Scientist: The target is a shikimate 5-dehydrogenase-like protein from Pseudomonadota.

Target sequence: MINKDTQLCMSLSGRPGNFGTMFHNYLYEKLGLNFIYKAFTTQDIEYAVKGVRALGIRGCAVSMPFKESCMPFLDEIHPSAQAIESVNTIVNDNGFLRAYNTDYIAIVKLIEKYRLDKMHG

Starting nanobody, numbered sequentially along the chain: QVQLVESGGGSVQPGESLRLSCQASGRVRFINIMAWYRQAPGKQRELVARIYRTGREKYGDSAWGRFTISRDNTRNTVYLQMTSLNVEDTAVYYCNGVGFRGFFGAPSEEYWGRGTQVTVSS

The predicted pose of the binder on its target:
Amino acid sequence: MINKDTQLCMSLSGRPGNFGTMFHNYLYEKLGLNFIYKAFTTQDIEYAVKGVRALGIRGCAVSMPFKESCMPFLDEIHPSAQAIESVNTIVNDNGFLRAYNTDYIAIVKLIEKYRLDKMHG
Amino acid sequence: QVQLVESGGGSVQPGESLRLSCQASGRVRFINIMAWYRQAPGKQRELVARIYRTGREKYGDSAWGRFTISRDNTRNTVYLQMTSLNVEDTAVYYCNGVGFRGFFGAPSEEYWGRGTQVTVSS
Repeated sequence: MINKDTQLCMSLSGRPGNFGTMFHNYLYEKLGLNFIYKAFTTQDIEYAVKGVRALGIRGCAVSMPFKESCMPFLDEIHPSAQAIESVNTIVNDNGFLRAYNTDYIAIVKLIEKYRLDKMHG
Repeated sequence: QVQLVESGGGSVQPGESLRLSCQASGRVRFINIMAWYRQAPGKQRELVARIYRTGREKYGDSAWGRFTISRDNTRNTVYLQMTSLNVEDTAVYYCNGVGFRGFFGAPSEEYWGRGTQVTVSS
């Protein structure tokens, strides 16, 4: 249920699809996490990233063509993203924007960490 | 920074009940998931029960049917009601809190209490 405390995560890509939106919102609901996810595109990456900061958007997934062009507007780039000069995840910690390049397979292993398929309830 | 403090542990006889409490303080609004784990001597720490901020509950095999996790959001407190205790339930019980940051691949914030001892013996 969406309410005033629901946190927004988003994505930025040149061609927004439905997979990220369906995947994240499904998992948020299954895990009882008060988050929602919506895919976006932009004509202005600078203002889009500044909007993430200004609106308190909790995080932003990034894909082509924005993976490199978003970097100048971030506060910290984790070694995972720095080494390949490419970002796929921005996290907003109270206005401080940190970027990562995460592996999809690692997301699957995090689902196993929560042990959703092996717990009662 | 979040602090988690457990209480309510003690010694009981088989078949008795015990209620554990975990008080969270500090930046608690960022904690989305609370849980109880336990570790018996010589064993690995195991999940007992988990509760999400939305109130959804999940249980490990050892707790299912006997233990109930609950929360009081106004007091930032999580409880574990344990019933039908047996000697295998003897362990240090730990409170755990996780701050999920919106993406599963991003590092989460994780906090642990110091634990409270539960002893079940005749």

All structures and changes in binding here come from prediction, not measurement.

What does Tyr52→Gly do in the nanobody's CDR2?

Colleague: It is predicted to weaken binding sharply. The tyrosine rests against the target's Leu31 and Gly32, and with glycine no reliable complex emerges. Losing the ring probably leaves this edge of the interface unsupported in the starting design, which we keep.

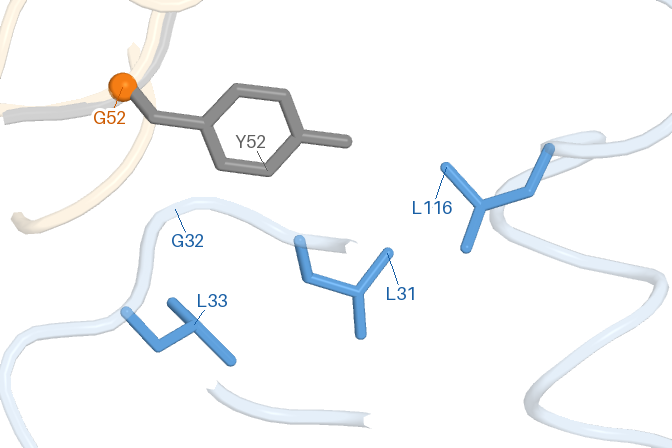
Tyr52→Gly overlaid on the earlier pose near target Leu31 and Gly32, with the old side chain gray, the new residue orange and the target's residues blue. Only one of the repeated predictions is pictured each time, with dashes for its possible hydrogen bonds; a bond that most other predictions lack is treated as absent in the text.

Scientist: What about Asn32→His in CDR1?

Colleague: That ranks lower and is dropped. The asparagine only grazes the target's Gln7, Leu33 and Phe35, yet the histidine variant has no dependable pose. Such light contacts don't explain the loss.

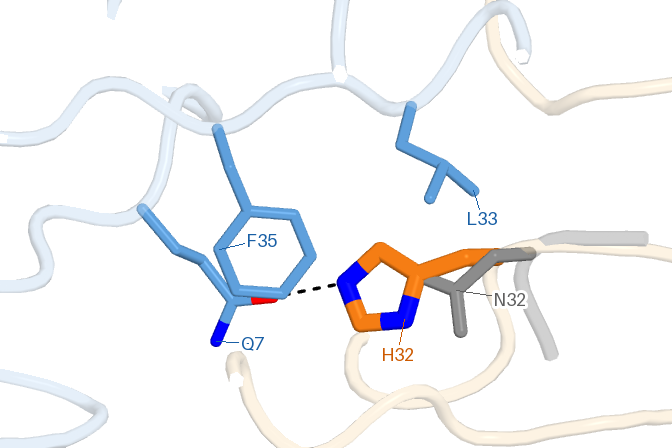
Asn32→His beside target Gln7, Leu33 and Phe35.

Scientist: And Phe103→Arg in CDR3?

Colleague: It is expected to reduce affinity greatly, so phenylalanine stays. Its ring nestles among the target's Cys9, His24, Tyr37, Gly59, Cys60, Ala61 and Thr89. Arginine yields no convincing placement, plausibly because a flexible, charged side chain suits this uncharged pocket poorly.

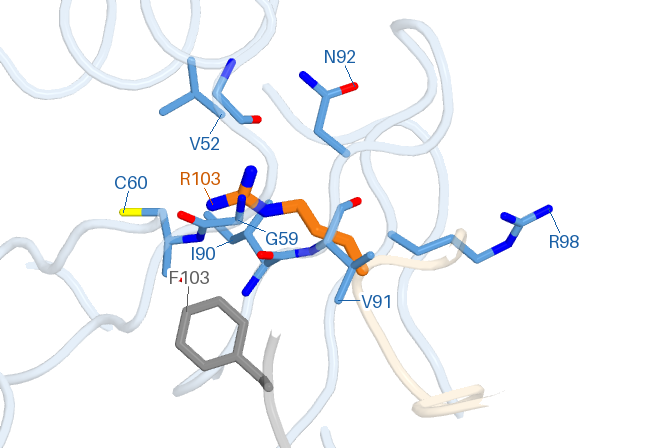
Phe103→Arg overlaid on the earlier pose, with target Gly59, Cys60 and Val91.

Scientist: How does Arg50→Trp/Thr54→Asn/Gly105→Asn fare?

Colleague: It ranks higher and becomes the best design so far. In CDR2, Trp50 still lies against the target's Tyr114 and Met119, and Asn54 against its Gly32, though each gives up a hydrogen bond to the target's backbone. In CDR3, where glycine made little contact, Asn105 hydrogen-bonds to the target's Thr89 and Thr102 and leans on its Tyr104. That network looks useful, but this step can't apportion credit.

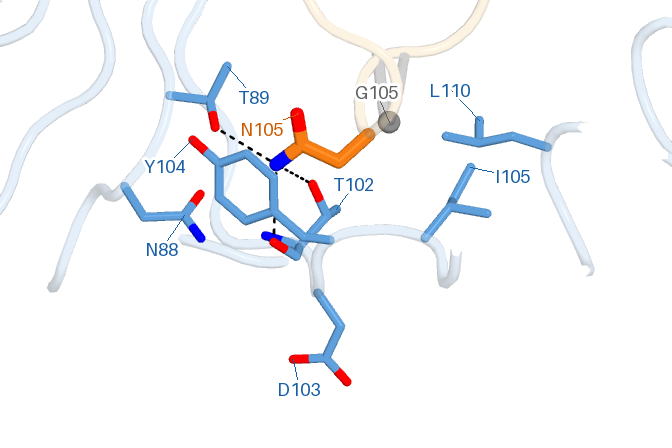
Gly105→Asn with target Thr89, Thr102 and Tyr104.

Scientist: From there, what happens with Arg56→Gly/Arg101→Glu/Asn105→Gly?

Colleague: The combination is expected to hurt badly and is set aside. No trustworthy pose remains. It removes the Asn105 network, the hydrogen bond from CDR2's Arg56 to the backbone of target Lys30, and the salt bridge from CDR3's Arg101 to target Asp93. Glutamate might also repel that aspartate, but any of the three could be responsible.

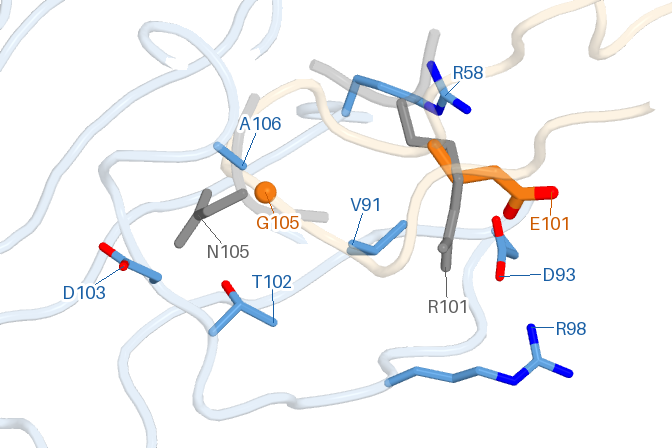
Arg101→Glu/Asn105→Gly near target Arg58, Asp93 and Thr102.

Scientist: What about Tyr52→Gly/Arg53→Asn?

Colleague: This pair is predicted to strengthen binding, and it carries forward. Gly52 loses the ring's contact with target Leu31, but the binder's Trp50 now reaches that leucine. Arg53 had no stable partner, whereas Asn53 hydrogen-bonds to the backbone of the target's Gly32 and Asn34. The binder's Asn54 also pairs its backbone with Gly32.

Glycine may let CDR2 settle closer once its neighbours can supply contacts. Positions 50, 53, 54 and 105 all differ from the first step, so its different fate can't be pinned on Asn53 alone.

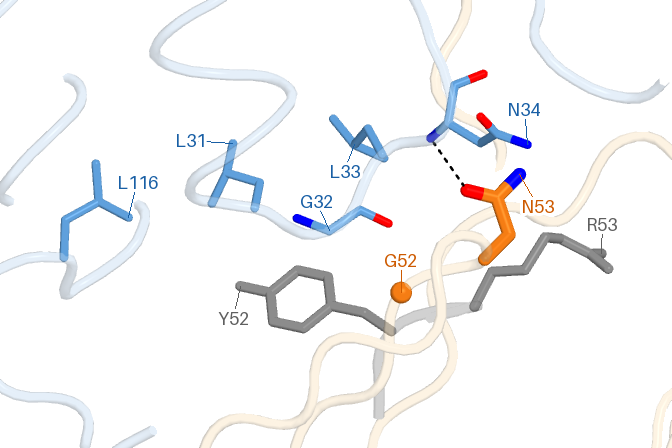
Tyr52→Gly/Arg53→Asn beside target Leu31, Gly32 and Asn34.

Scientist: What does Asn105→Gly do by itself?

Colleague: It is expected to reduce affinity, so Asn105 is retained. The hydrogen bonds to the target's Thr89 and Thr102 disappear, along with the contact with its Tyr104, and glycine merely brushes the surface. This isolates a contribution from the asparagine, probably through its amide, which can both donate and accept hydrogen bonds.

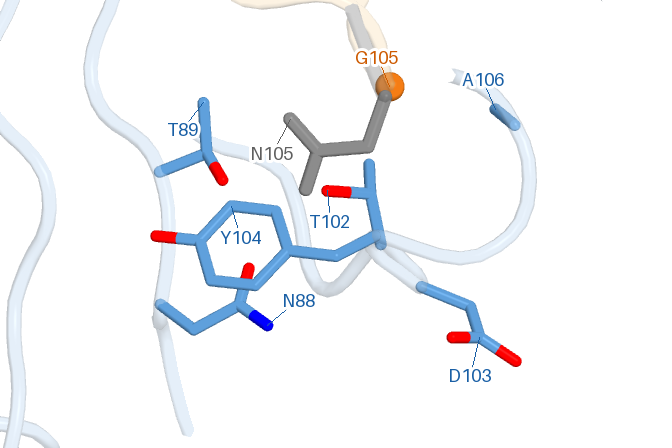
Asn105→Gly near target Thr89, Thr102 and Tyr104.

Scientist: And Asn53→Arg/Asn54→Gly/Asn105→Gly?

Colleague: That ranks far lower, with no credible complex, and is discarded. Asn53 and Asn54 had held CDR2 against the target's loop from Gly32 to Asn34. The drop exceeds that from Asn105→Gly alone, suggesting that at least one of those two matters as well.

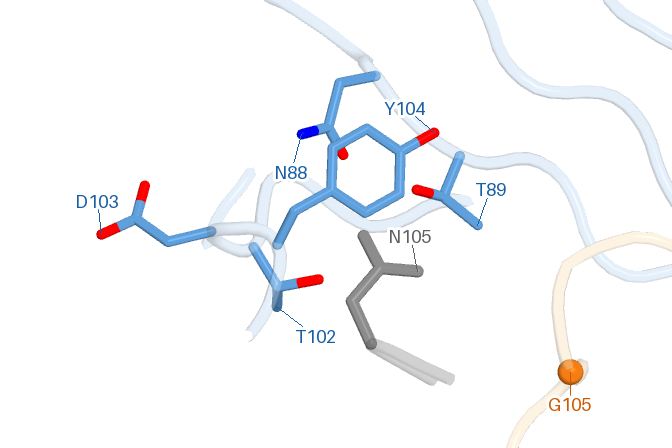
Asn105→Gly overlaid on the earlier pose, with target Thr89, Thr102 and Tyr104.

Scientist: How about Asn32→Asp/Asn53→Ala?

Colleague: Binding is predicted to weaken considerably, so both asparagines stay. Asp32 only skims the target's Leu33, which Asn32 sat against. Ala53 keeps the backbone pairing with target Gly32 but loses the hydrogen bond and packing with target Asn34. Either a charge beside a hydrophobic patch or the missing amide could be costly.

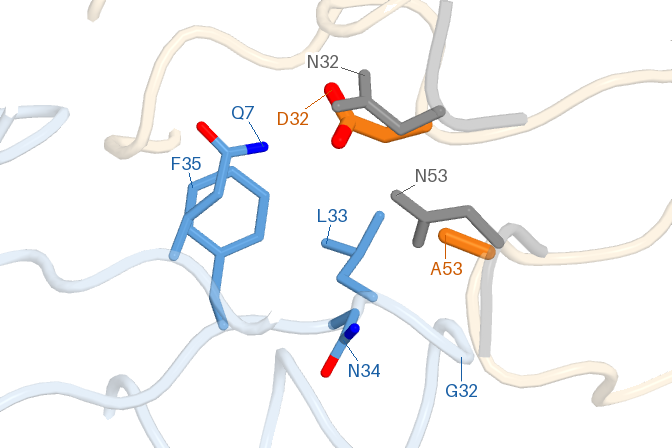
Asn32→Asp/Asn53→Ala with target Leu33, Asn34 and Phe35.

Scientist: What comes of Trp50→Tyr?

Colleague: It is expected to enhance affinity, and this is now the best design so far. Tyrosine keeps the tryptophan's contacts with the target's Leu31 and Tyr114 and adds its Met119. The binder's Ile33 also reaches that leucine, though a few contacts elsewhere lapse. The smaller ring seems to fit these hydrophobic side chains better.

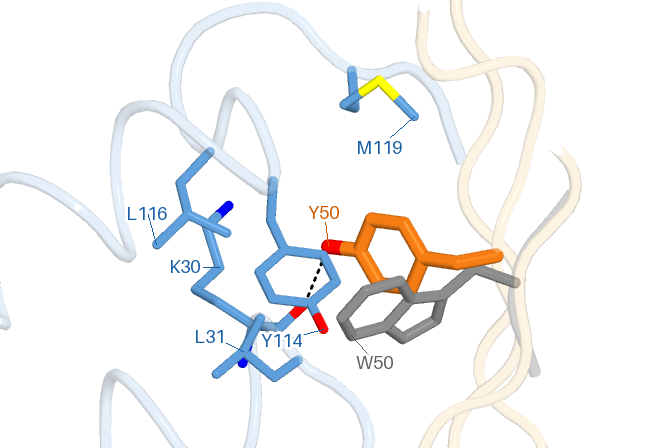
Trp50→Tyr among target Leu31, Tyr114 and Met119.

Scientist: On that design, what about Arg56→Ile/Phe103→Arg?

Colleague: The pair ranks lower and isn't kept. Ile56 still touches target Gly32 but can't make arginine's salt bridge or hydrogen bond with target Glu29. Arg103 hydrogen-bonds to the target's Thr89 and keeps contact with Ala61, while losing Cys9, Tyr37, Gly59 and Cys60. Both sites give something up, so the blame is uncertain.

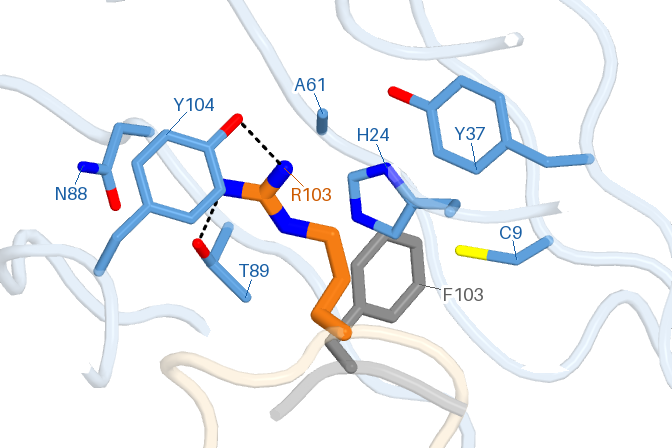
Phe103→Arg with target Cys9, Tyr37, Ala61 and Thr89.

Scientist: And Tyr50→Phe/Phe100→Arg/Arg101→Gly?

Colleague: It is expected to hurt a great deal, so we leave it. The nanobody shifts on the target. Phe50 preserves the tyrosine's contacts, but CDR3's Arg100 abandons the target's Leu33, Leu110 and Tyr114 and takes over the salt bridge to its Asp93, while Gly101 touches little. Recovering the bridge apparently doesn't compensate for the rearranged packing.

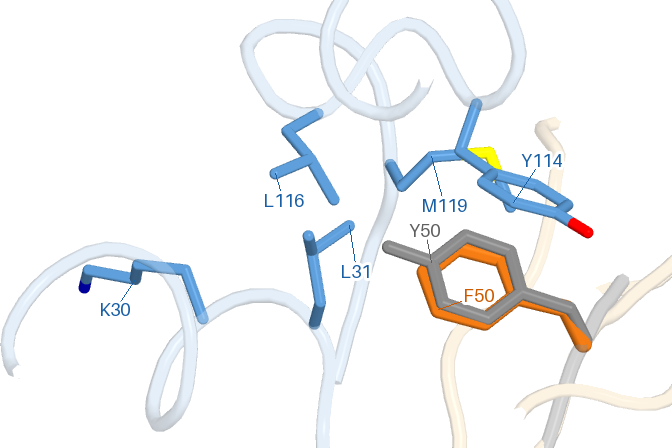
Tyr50→Phe near target Leu31, Tyr114, Leu116 and Met119.

Scientist: What does Asn32→His/Asn53→Asp/Asn105→Tyr do?

Colleague: That variant ranks much lower and is dropped. His32 adds contact with target Phe35, and Asp53 preserves the hydrogen bonds to the target's backbone. Tyr105 rests against the target's Thr89 and Ile107 but loses the side-chain hydrogen bonds, and the binder's Phe100 leaves target Leu110 and Tyr114. Bulk at 105 may disturb CDR3, although histidine at 32 was also unfavorable alone.

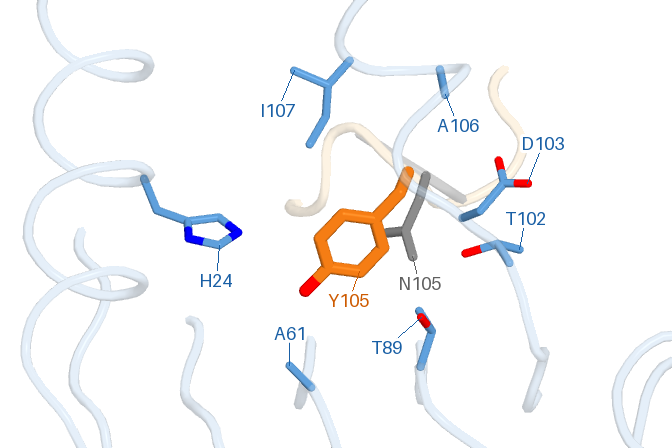
Asn105→Tyr near target Thr89, Thr102 and Ile107.

Scientist: What about Phe103→Arg alone in the best design so far?

Colleague: It is predicted to weaken binding, though less severely than in the starting design. Arginine stays in the pocket and hydrogen-bonds to the target's His24 and Tyr104, but loses its Cys9 and Tyr37. New polar bonds seem not to repay burying a charge and removing the ring, so Phe103 remains.

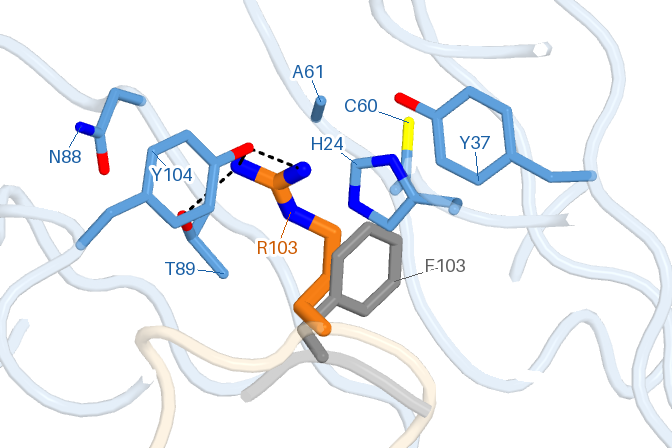
Phe103→Arg with target His24, Tyr37 and Tyr104.

Scientist: How does Arg101→Ile/Phe104→Tyr fare?

Colleague: Affinity is expected to fall steeply, and neither substitution is adopted. Ile101 keeps contact with the target's Arg58 and Val91 but loses the bonds to its Asp93 and Tyr100. CDR3's Phe104 had nestled among the target's Leu27, Tyr28, Leu31, Leu33, Ile107 and Leu110. Tyrosine retains only Ile107 of these and moves toward the target's His24 and Tyr104. Its hydroxyl may be unwelcome among the leucines, but that effect isn't isolated.

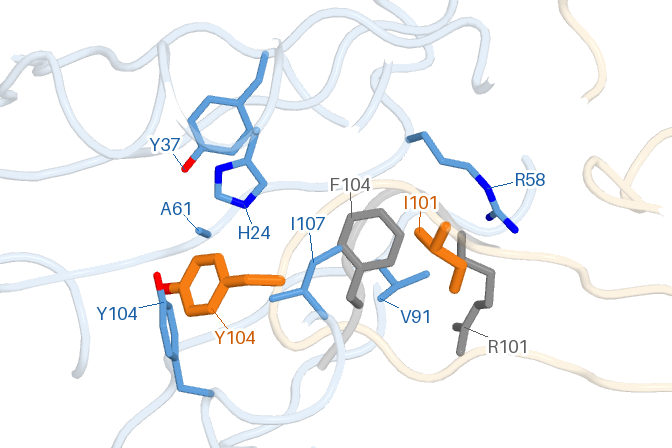
Arg101→Ile/Phe104→Tyr near target His24, Arg58, Val91 and Ile107.

Scientist: And Arg101→Thr?

Colleague: It ranks far lower, so arginine stays. Threonine still touches the target's Arg58 and Val91, but the salt bridge to its Asp93 and the hydrogen bond to its Tyr100 are gone. Those bonds appear to outweigh any repulsion that Arg101 meets from the target's nearby Arg58 and Arg98.

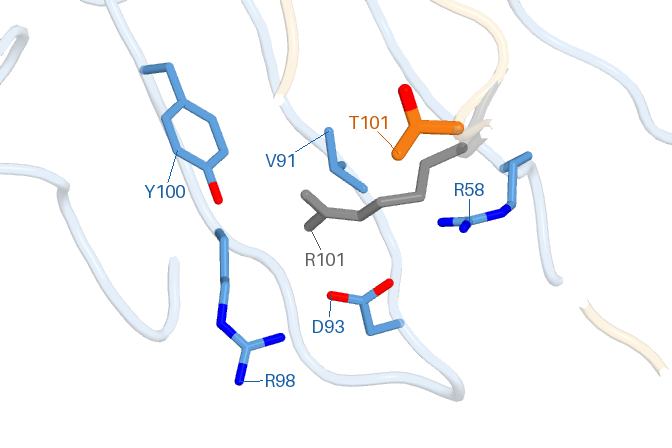
Arg101→Thr with target Arg58, Asp93, Arg98 and Tyr100.

Scientist: What about Lys58→Thr in CDR2?

Colleague: That is expected to help, and it becomes the best design so far. The lysine touched the target's Met119 and hydrogen-bonded to its Gly121 backbone, but sat near its positively charged Lys30. Threonine keeps only the methionine contact. Relief of repulsion is a possible reason, though an incomplete one, since the binder's Arg56 now lies against Lys30 and loses its salt bridge to target Glu29.

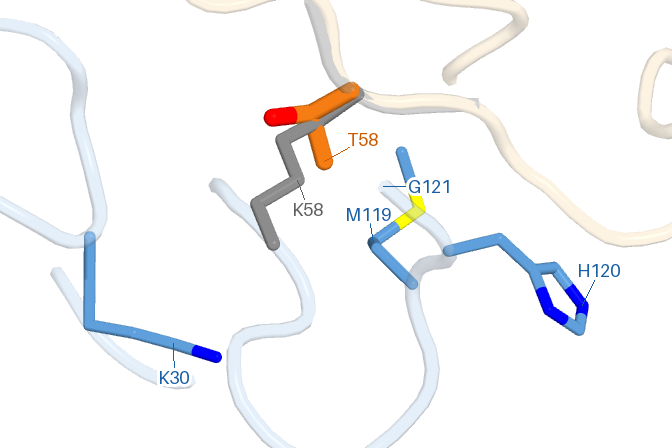
Lys58→Thr near target Lys30, Met119 and Gly121.

Scientist: And Thr58→Asp/Asn105→Thr?

Colleague: The pair is predicted to weaken binding greatly and isn't kept. Asp58 trades the target's Met119 for its His120, and the binder's framework residue Leu47 also loses that methionine. Thr105 retains hydrogen bonds to target Thr89 and, through its own backbone, Thr102, but lacks asparagine's additional bonds to Thr102. Either loss could matter.

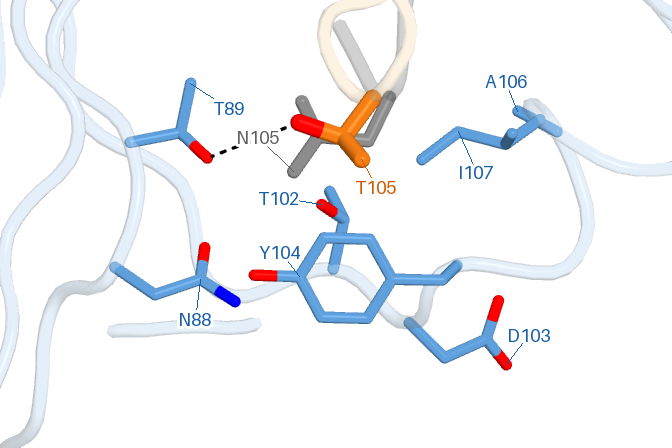
Asn105→Thr with target Thr89, Thr102 and Tyr104.

Scientist: Which design is best overall?

Colleague: The one carrying Arg50→Tyr/Tyr52→Gly/Arg53→Asn/Thr54→Asn/Lys58→Thr/Gly105→Asn. It ranks far higher than the start, and its interface is predicted with confidence.

Final sequence: QVQLVESGGGSVQPGESLRLSCQASGRVRFINIMAWYRQAPGKQRELVAYIGNNGRETYGDSAWGRFTISRDNTRNTVYLQMTSLNVEDTAVYYCNGVGFRGFFNAPSEEYWGRGTQVTVSS

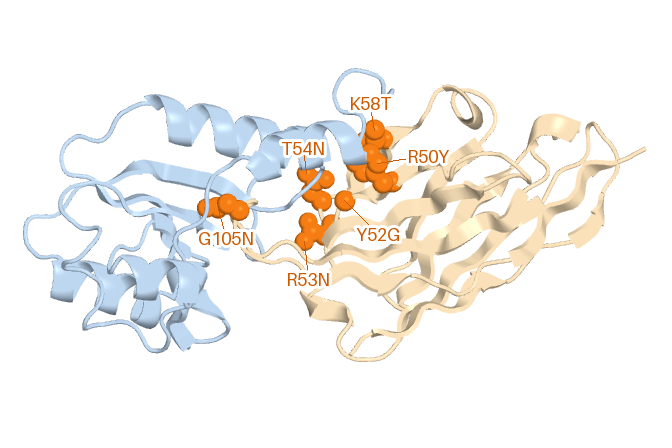
The whole final complex, with the target pale blue, the nanobody pale orange and the side chains that differ from the start as orange spheres.

Scientist: So what does this target want from a binder?

Colleague: The predictions favor a CDR3 that combines hydrophobic rings with well-placed polar groups. Phe103 fills the pocket around the target's Cys9, Tyr37 and Ala61. Phe100 and Phe104 cover its leucine-rich surface, though their substitutions come only in combinations. Position 101 favors arginine, reaching the target's Asp93 and Tyr100, and position 105 favors asparagine, bonding to its Thr89 and Thr102.

In CDR2, they favor tyrosine over tryptophan at 50, against the target's Leu31, Tyr114 and Met119, and a small, neutral threonine at 58. Asn53 and Asn54 follow the target's backbone around Gly32, and Gly52 is favored only in their company.

They argue against charge in the Phe103 pocket, replacing Arg101 with a shorter side chain, giving up the amide at 105 and substituting Asn32. Above all, they favor keeping the aromatic packing intact, since extra hydrogen bonds don't appear to make up for losing it.